# Minibinder variants against an Acinetobacter LprI-like protein

Target sequence: MIAINKKMKIFISTIFISSCVFADKEILTCKPDSTVFNDILNCYLIDYKKNDKELNSVYQNKLSKLSKEAKGKLKVSQRNWIKKKEALCVANEDEYGRESHFEAIACQNEMTKERISFLRKY

Starting binder sequence: MEAHAFFRFRGRRYLVLLAYDPERGKVRVVILNLYDPPDFAEAAEALRERLSRRLGVEIELEEKESNYASGSERVIFEAPAPLEAVQEAASA

Computed backbone of the complex, before any changes:
């Protein structure tokens, strides 16, 4: 056996540990009856953080149960879904003002809830 | 204390969350990738540079988080400055 230094090369994979969104350290106060922009925005952000965390949990759980080939197909499906969501759920401040962020985040939340349901059945 | 800012970069606005952390005596600055901007990494660095320049302090990267299921990203800085000053410096 040739102990070639090339065979001893170690592929170092950088693992980015994706924790749930840092929301555990931040307190967002939702006041849905307020007229203050930040109070209302927080309501949408709370839902966003919850749905984003749940989506990741369901997705990772499904991946853990799949064969290598099926994992690849799900990853492609998920990337295509992300592209669709981000193309559809866009704020337009120039035409609709700051409140268009509420609609964009709500759009993101609805698509994410639908994707969670899809993945649970996958 | 909490606040929001919208950081304008290359014709797009990025939502920036601001929260004073009394334990650390600093403002946590969070820029969010909610809308698939093609230049989020550049926008985050531009925000760091603007804050450093306008506040006259070094702005340190605290954390970068990614969610591969949703494509969401966020970058977290800490700013040793008052909340209102950080908000003004970040705003477009």
């Amino acid at each position: 056996m040739i102990a070639i230094n090339k065979k001893m090369k170690i592929f170092i994979s950088t693992i980015f540990i994706s924790s749930c969104v840092f929301a555990d350290k931040e307190i967002l106060t939702c006041k849905p009856d307020s007229t203050v922009f930040n109070d209302i925005l927080n309501c949408y952000l709370i839902d966003y953080k919850k749905n984003d965390k749940e989506l990741n949990s369901v997705y990772q759980n499904k991946l853990s149960k799949l064969s290598k080939e099926a994992k690849g197909k799900l990853k492609v499906s998920q990337r295509n879904w992300i592209k669709k969501k981000e193309a559809l759920c866009v704020a337009n401040e120039d035409e609709y003002g700051r409140e268009s962020h509420f609609e964009a985040i709500a759009c993101q939340n609805e698509m994410t809830k639908e994707r969670i349901s899809f993945l649970r059945k996958y | 204390m909490e606040a929001h800012a919208f950081f304008r970069f290359r014709g797009r606005r990025y939502l920036v969350l601001l929260a004073y952390d009394p334990e650390r005596g600093k403002v946590r600055v969070v820029i969010l990738n909610l809308y698939d901007p093609p230049d989020f990494a550049e926008a985050a660095e531009a925000l760091r540079e603007r804050l450093s320049r306008r506040l006259g302090v070094e702005i340190e990267l605290e954390e970068k988080e990614s969610n591969y299921a949703s494509g969401s990203e966020r970058v977290i800085f800490e700013a040793p400055a008052p909340l209102e000053a950080v908000q003004e410096a970040a705003s477009a």

The target was a lysozyme inhibitor LprI-like N-terminal domain-containing protein from Acinetobacter, or possibly one domain of it. The 92-residue minibinder laid its strands and loops across a mostly helical site, which included target Phe37, Leu45, Tyr48, Asp52, Lys85 and His101.

All structures and binding effects described here were computed rather than measured. Each trial was compared with the parent, meaning the best design at that point, and all mutations were in the binder.

## Trial 1: Leu34Met + Ser66Gln

Binder Leu34, in a loop, rested against target Tyr48 and hydrogen-bonded through its backbone to target Gln108. Ser66, on the binder's fourth strand, had no lasting target contact. The pair was expected to leave affinity about intact, and the parent was kept. Methionine preserved both interactions and also reached target Leu45 and Ile105, suggesting room for another hydrophobic side chain but little to gain from it.

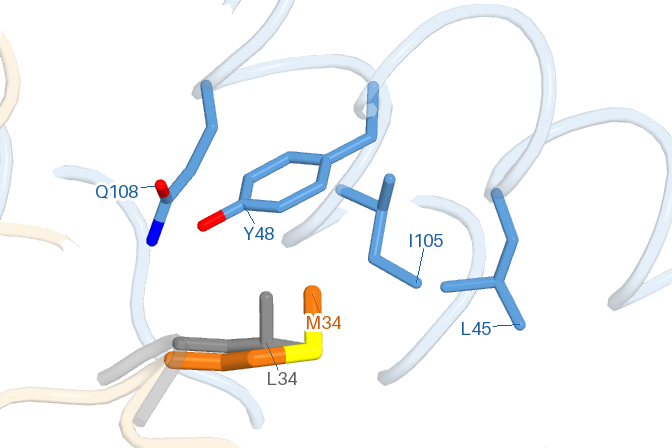
Leu34Met, with the old side chain in gray, the new one in orange, and target Leu45, Tyr48, Ile105 and Gln108 in blue. In every panel, a dashed line is a polar contact in that particular model; the discussion ignores those that don't recur across predictions.

## Trial 2: Glu2Ser

Glu2, on the binder's first strand, only grazed target Ile27, Leu28, Thr29 and Asn42. Predicted binding held with serine, so the parent stayed. Serine still brushed target Ile27 and Asn42, and the glutamate had probably contributed little in this pose.

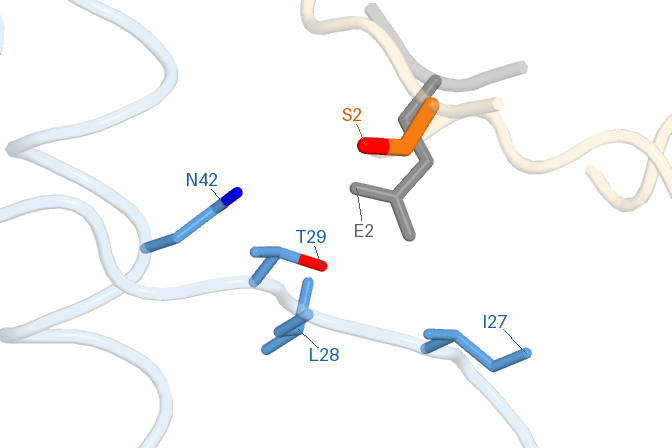
Glu2Ser beside target Ile27, Leu28, Thr29 and Asn42.

## Trial 3: Tyr35Asp + Asn67Arg

The binder's loop residue Tyr35 lay against target Ala91, His101 and Ala104 and hydrogen-bonded to the histidine. Binder Asn67, on the fourth strand, bonded to the side chain and backbone of target Asp52 and touched target Asn56. The bottom line was far poorer predicted binding, and the pair was dropped. No reliable pose emerged. Losing the aromatic ring or the compact amide could each have been responsible.

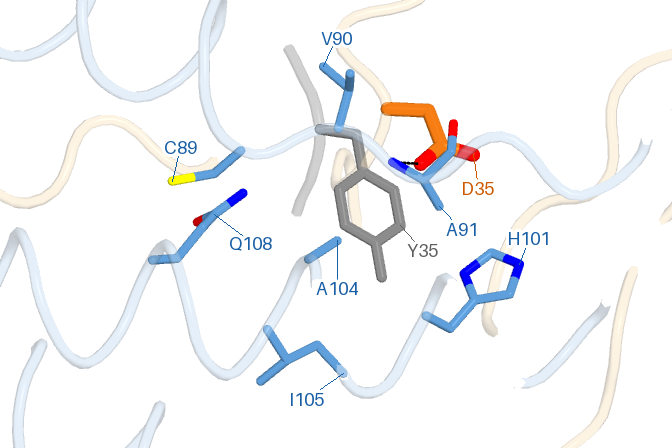
Tyr35Asp with nearby target residues, including Ala91, His101 and Ala104.

## Trial 4: Tyr35Met

Binder Tyr35 was changed alone, removing the ring that met target Ala91, His101 and Ala104. The computed effect on binding was detrimental, and tyrosine was retained. The variant could not be placed with confidence, which suggested that a flexible hydrophobic chain was no substitute for the ring and its hydroxyl.

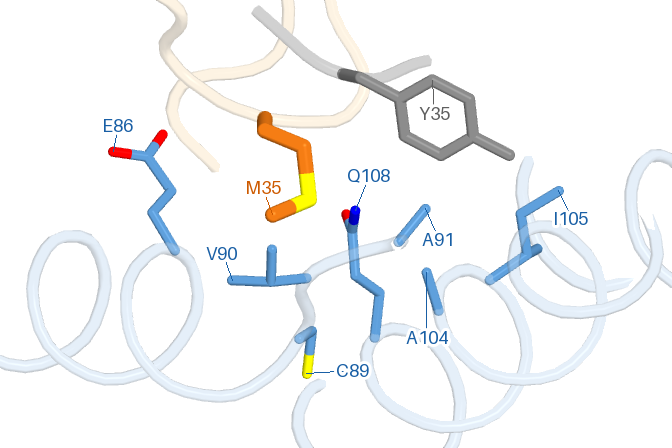
Tyr35Met among target residues including Val90, Ala91 and Ala104.

## Trial 5: Leu17Ile + Ser70Tyr

Leu17, on the binder's second strand, contacted target Leu45. Binder Ser70, in a loop, hydrogen-bonded to target Asp52 and, through its backbone, to target Lys85. With both swapped, the design ended up a far weaker predicted binder and was set aside. It had no dependable pose. Tyrosine may have been too bulky for the serine's polar niche, although isoleucine's different branching could also have mattered.

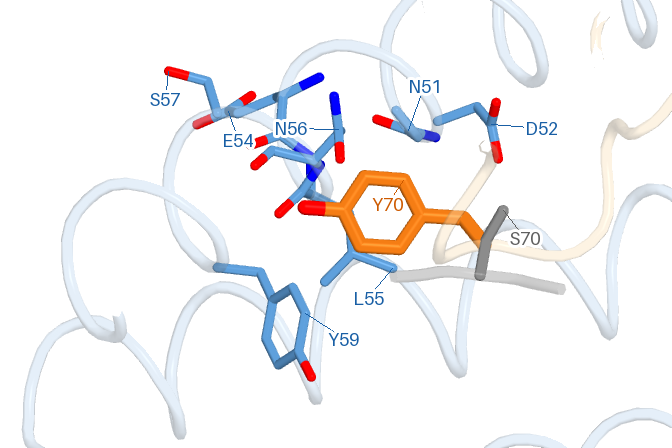
Ser70Tyr laid onto the parent's pose, near target Asp52, Leu55, Asn56 and Tyr59.

## Trial 6: Tyr68Arg

The binder's loop residue Tyr68 made only glancing contact with target Gln78 and Ile82. With arginine there, modelled binding was maintained, and the parent stood. Arginine skimmed the same residues, so the aromatic ring appeared dispensable.

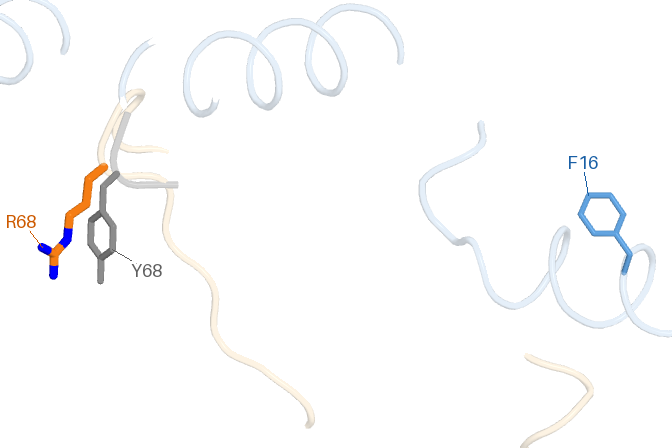
Tyr68Arg shown with target Phe16.

## Trial 7: Tyr35Asn

A small amide replaced binder Tyr35, the hydrogen-bond partner of target His101. The mutation was expected to lower affinity and was not kept. The pose shifted, leaving asparagine loosely beside target Glu86, Cys89 and Ala91. Although able to form hydrogen bonds, it was probably too short to reach the histidine.

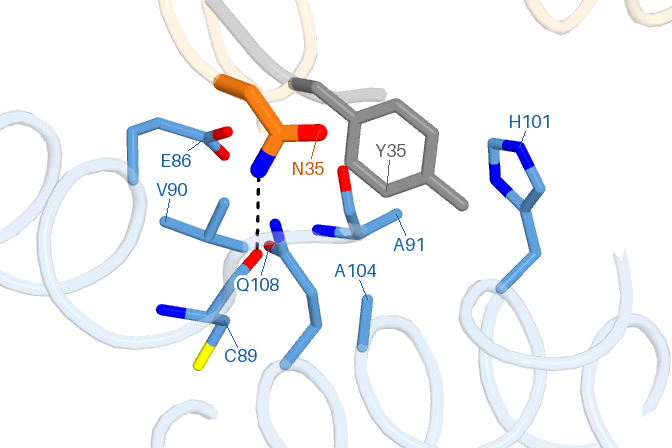
Tyr35Asn with target residues including Glu86, Cys89, Ala91 and His101.

## Trial 8: Tyr35Phe

This mutation removed only the hydroxyl from binder Tyr35, which sat against target Ala91, His101 and Ala104. Predicted binding worsened, and the parent remained. In a shifted pose, phenylalanine kept only the contact with target Ala104. The hydroxyl's bond to the histidine therefore seemed to help seat the whole ring.

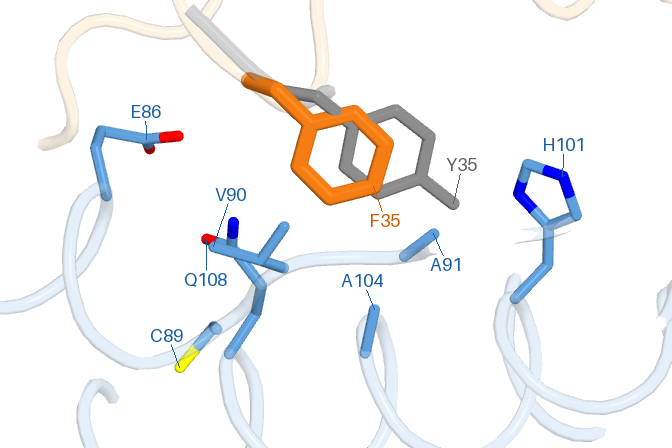
Tyr35Phe with target residues including Ala91, His101 and Ala104.

## Trial 9: Phe6Trp

Phe6, on the binder's first strand, nestled against target Phe37 and His101. The result was improved predicted binding, and this variant became the parent. Tryptophan kept both contacts, reached target Leu41 and hydrogen-bonded to target Asn38. Its larger ring and NH donor plausibly suited a hydrophobic patch with a polar edge.

The pose also shifted. Binder Glu2 gained a salt bridge to target Lys49, while binder Leu15 left target Leu41 and binder Asn67 lost its bond to the backbone of target Asp52.

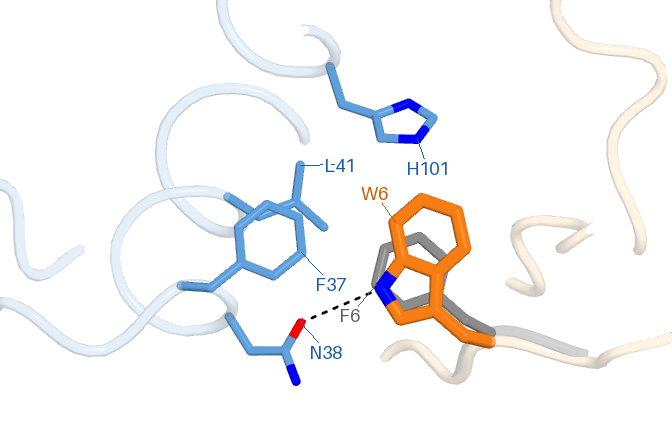
Phe6Trp, with the old binder laid onto the new pose, beside target Phe37, Asn38, Leu41 and His101.

## Trial 10: Tyr35Lys + Arg54Ala

In the new parent, binder Tyr35 touched target Cys89, Val90, Ala91, His101 and Ala104, still bonding to the histidine. Arg54, in the binder's first helix, had no persistent target contact. The modelled effect on binding was unfavorable, and neither mutation was kept. The pose moved and lysine retained only target Ala91. Given the earlier single substitutions, losing tyrosine was the likelier cause.

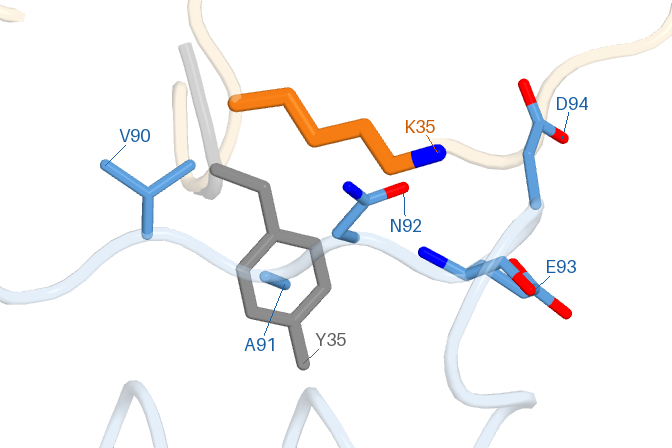
Tyr35Lys, with the old binder laid onto the new pose, beside target Val90 through Asp94.

## Trial 11: His4Leu + Ser70Arg

His4, on the binder's first strand, hydrogen-bonded to target Asn38 and Asn42 and leaned on target Leu41 and Leu45. Binder Ser70 bonded to target Asp52 and Lys85. Swapping both gave a far weaker predicted binder, which was discarded. No trustworthy pose was found. Leucine could not supply histidine's side-chain hydrogen bonds, and arginine may have crowded the serine's site, but their effects could not be separated.

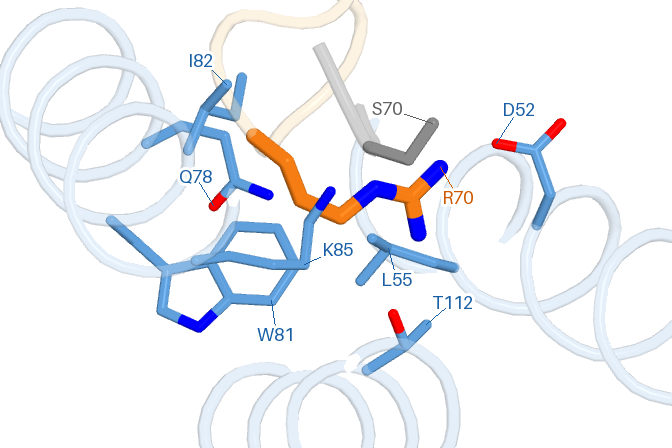
Ser70Arg laid onto the parent's pose, near target Asp52, Trp81, Ile82 and Lys85.

## Trial 12: Tyr68Thr

Binder Tyr68 now rested on target Asn56. With threonine in its place, binding was predicted to be maintained, and the parent was unchanged. Threonine lightly touched target Tyr59, Gln60, Gln78 and Ile82. As the pose shifted, binder Asn67 gained a hydrogen bond to target Asp52 and binder Leu32 lost contact with target Tyr48, perhaps an even trade.

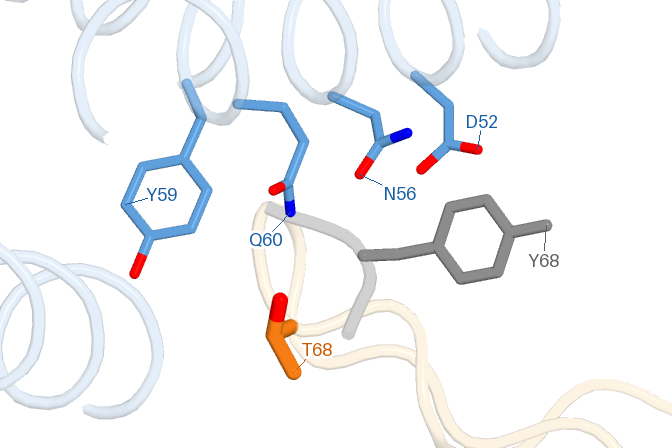
Tyr68Thr beside target Asp52, Asn56, Tyr59 and Gln60.

## Trial 13: Gly71Leu + Arg74Tyr

On the binder's fifth strand, Gly71 grazed target Ile82 and Arg74 grazed target Asp52. The pair was expected to lower affinity sharply and was rejected. Leucine made only faint contact with target Tyr48, Ile82 and Glu86, and tyrosine found no stable partner. These contacts did not explain so large a loss.

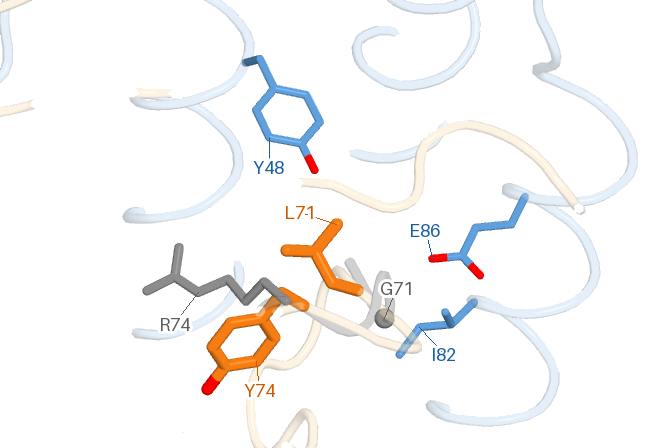
Gly71Leu + Arg74Tyr, with the old binder laid onto the new pose, near target Tyr48, Ile82 and Glu86.

## Trial 14: Ala69Ile + Leu83Val

The binder's loop residue Ala69 was tucked against target Leu55, Asn56 and Tyr59, with backbone hydrogen bonds to target Asn56 and Gln78. Leu83, in the binder's second helix, brushed target Ile27. Computed binding worsened, and the parent was kept. The binder took a different pose, with isoleucine skimming target Cys30, Pro32 and Cys43 and valine making no lasting contact. Isoleucine may have overfilled the alanine's recess, though it was not tested alone.

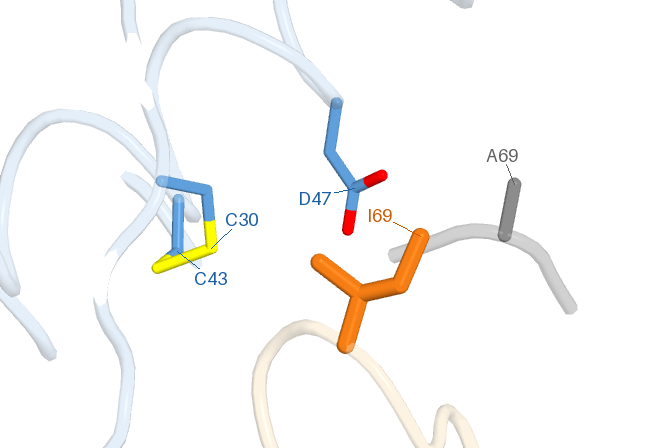
Ala69Ile, with the old binder laid onto the new pose, near target Cys30, Cys43 and Asp47.

## Trial 15: Lys64Ser + Tyr68Pro

Lys64, on the binder's fourth strand, had no regular target partner, while binder Tyr68 lay on target Asn56. The bottom line was improved predicted binding, and both mutations entered the parent.

Serine made no lasting contact, and proline only skirted the target around Asn56 and Gln60. In the shifted pose, binder Asn67 again bonded to both the side chain and backbone of target Asp52, and binder Leu15 regained target Leu41, although the salt bridge to target Lys49 was lost. Proline may have stiffened the loop in a useful shape, but neither mutation was isolated.

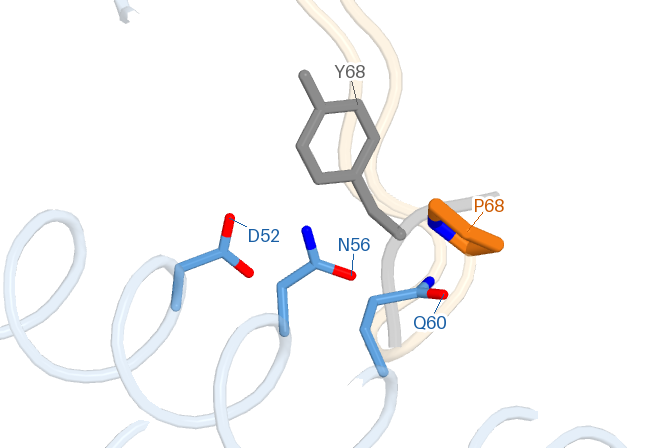
Tyr68Pro beside target Asp52, Asn56 and Gln60.

## Trial 16: His4Leu + Ser70Glu

Binder His4 now touched target Asn38 and hydrogen-bonded to target Asn42, and binder Ser70 still linked target Asp52 and Lys85. The predicted effect on binding was severely detrimental, so the parent stayed. No credible pose was obtained. Glutamate could have repelled target Asp52, but variants with tyrosine or arginine here had also fared badly, making size a better shared explanation than charge. His4Leu remained a possible cause too.

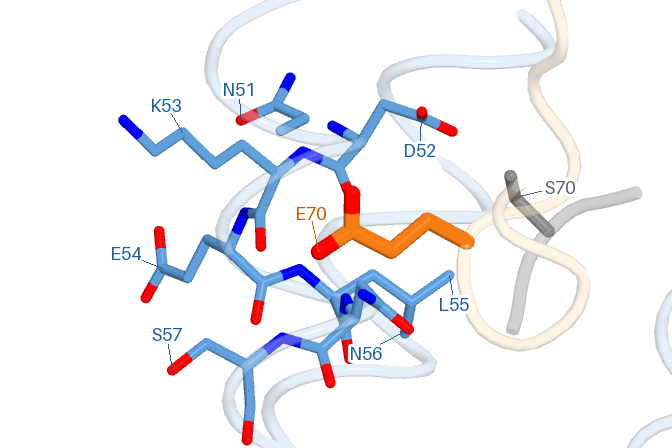
Ser70Glu laid onto the parent's pose, beside target Asn51 through Ser57.

## Trial 17: Val30Ala + Val75Phe

Val30, on the binder's third strand, pressed against target Glu26, while Val75, on its fifth, had no sustained target contact. With both mutations applied, modelled binding was enhanced, and the pair was carried forward.

Alanine scarcely reached target Glu26, and phenylalanine had no steady partner on the target. The pose shifted, and binder Glu2 settled against target Leu28, hydrogen-bonding to its backbone and to target Thr29. The benefit was probably indirect and could not be assigned to either mutation.

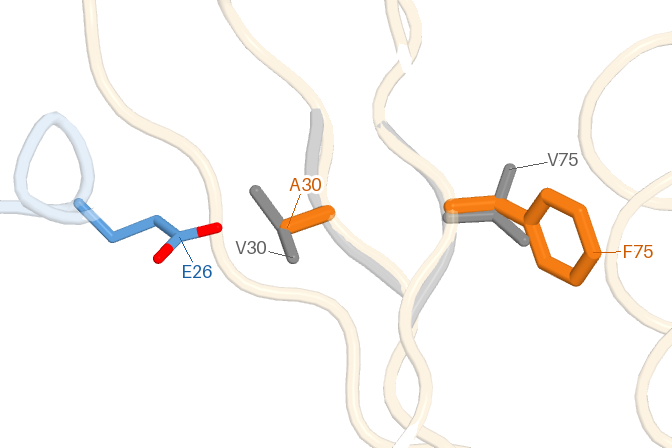
Val30Ala + Val75Phe, with the old binder laid onto the new pose, shown with target Glu26.

## The best design

The best design carried Phe6Trp + Val30Ala + Lys64Ser + Tyr68Pro + Val75Phe. It was predicted to bind far better than the start, with a confidently modelled interface.

Final binder sequence: MEAHAWFRFRGRRYLVLLAYDPERGKVRVAILNLYDPPDFAEAAEALRERLSRRLGVEIELEESESNPASGSERFIFEAPAPLEAVQEAASA

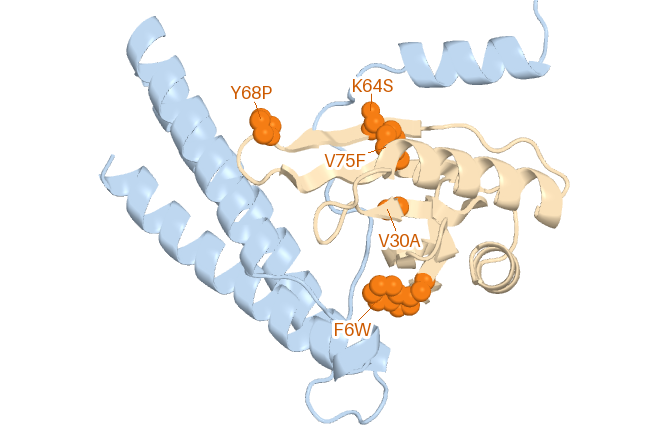
The final complex, with the target in pale blue, the binder in pale orange, and side chains that differ from the start as orange spheres.

## What this target wants from a binder

The predictions favored aromatic side chains around target His101. At binder position 6, tryptophan outdid phenylalanine, the only gain traced to a single mutation. Position 35 appeared to need both the ring and the hydroxyl of tyrosine, since methionine, asparagine and phenylalanine each fell short.

Around target Asp52, they favored compact binder residues: Asn67, Ser70 and Ser72 for hydrogen bonds, and Ala69 against target Leu55, Asn56 and Tyr59. Binder position 68 tolerated varied side chains, with proline part of an improved pair. Elsewhere, binder Leu15 and Leu34 supplied hydrophobic contact, while binder Glu2, His4 and Arg13 made polar links to target Thr29, Asn42 and Glu93, respectively.

The predictions argued most clearly against replacing binder Tyr35. They also disfavored larger side chains at positions 69 and 70, along with His4Leu, Asn67Arg and Gly71Leu + Arg74Tyr, although those cautions rested on paired mutations.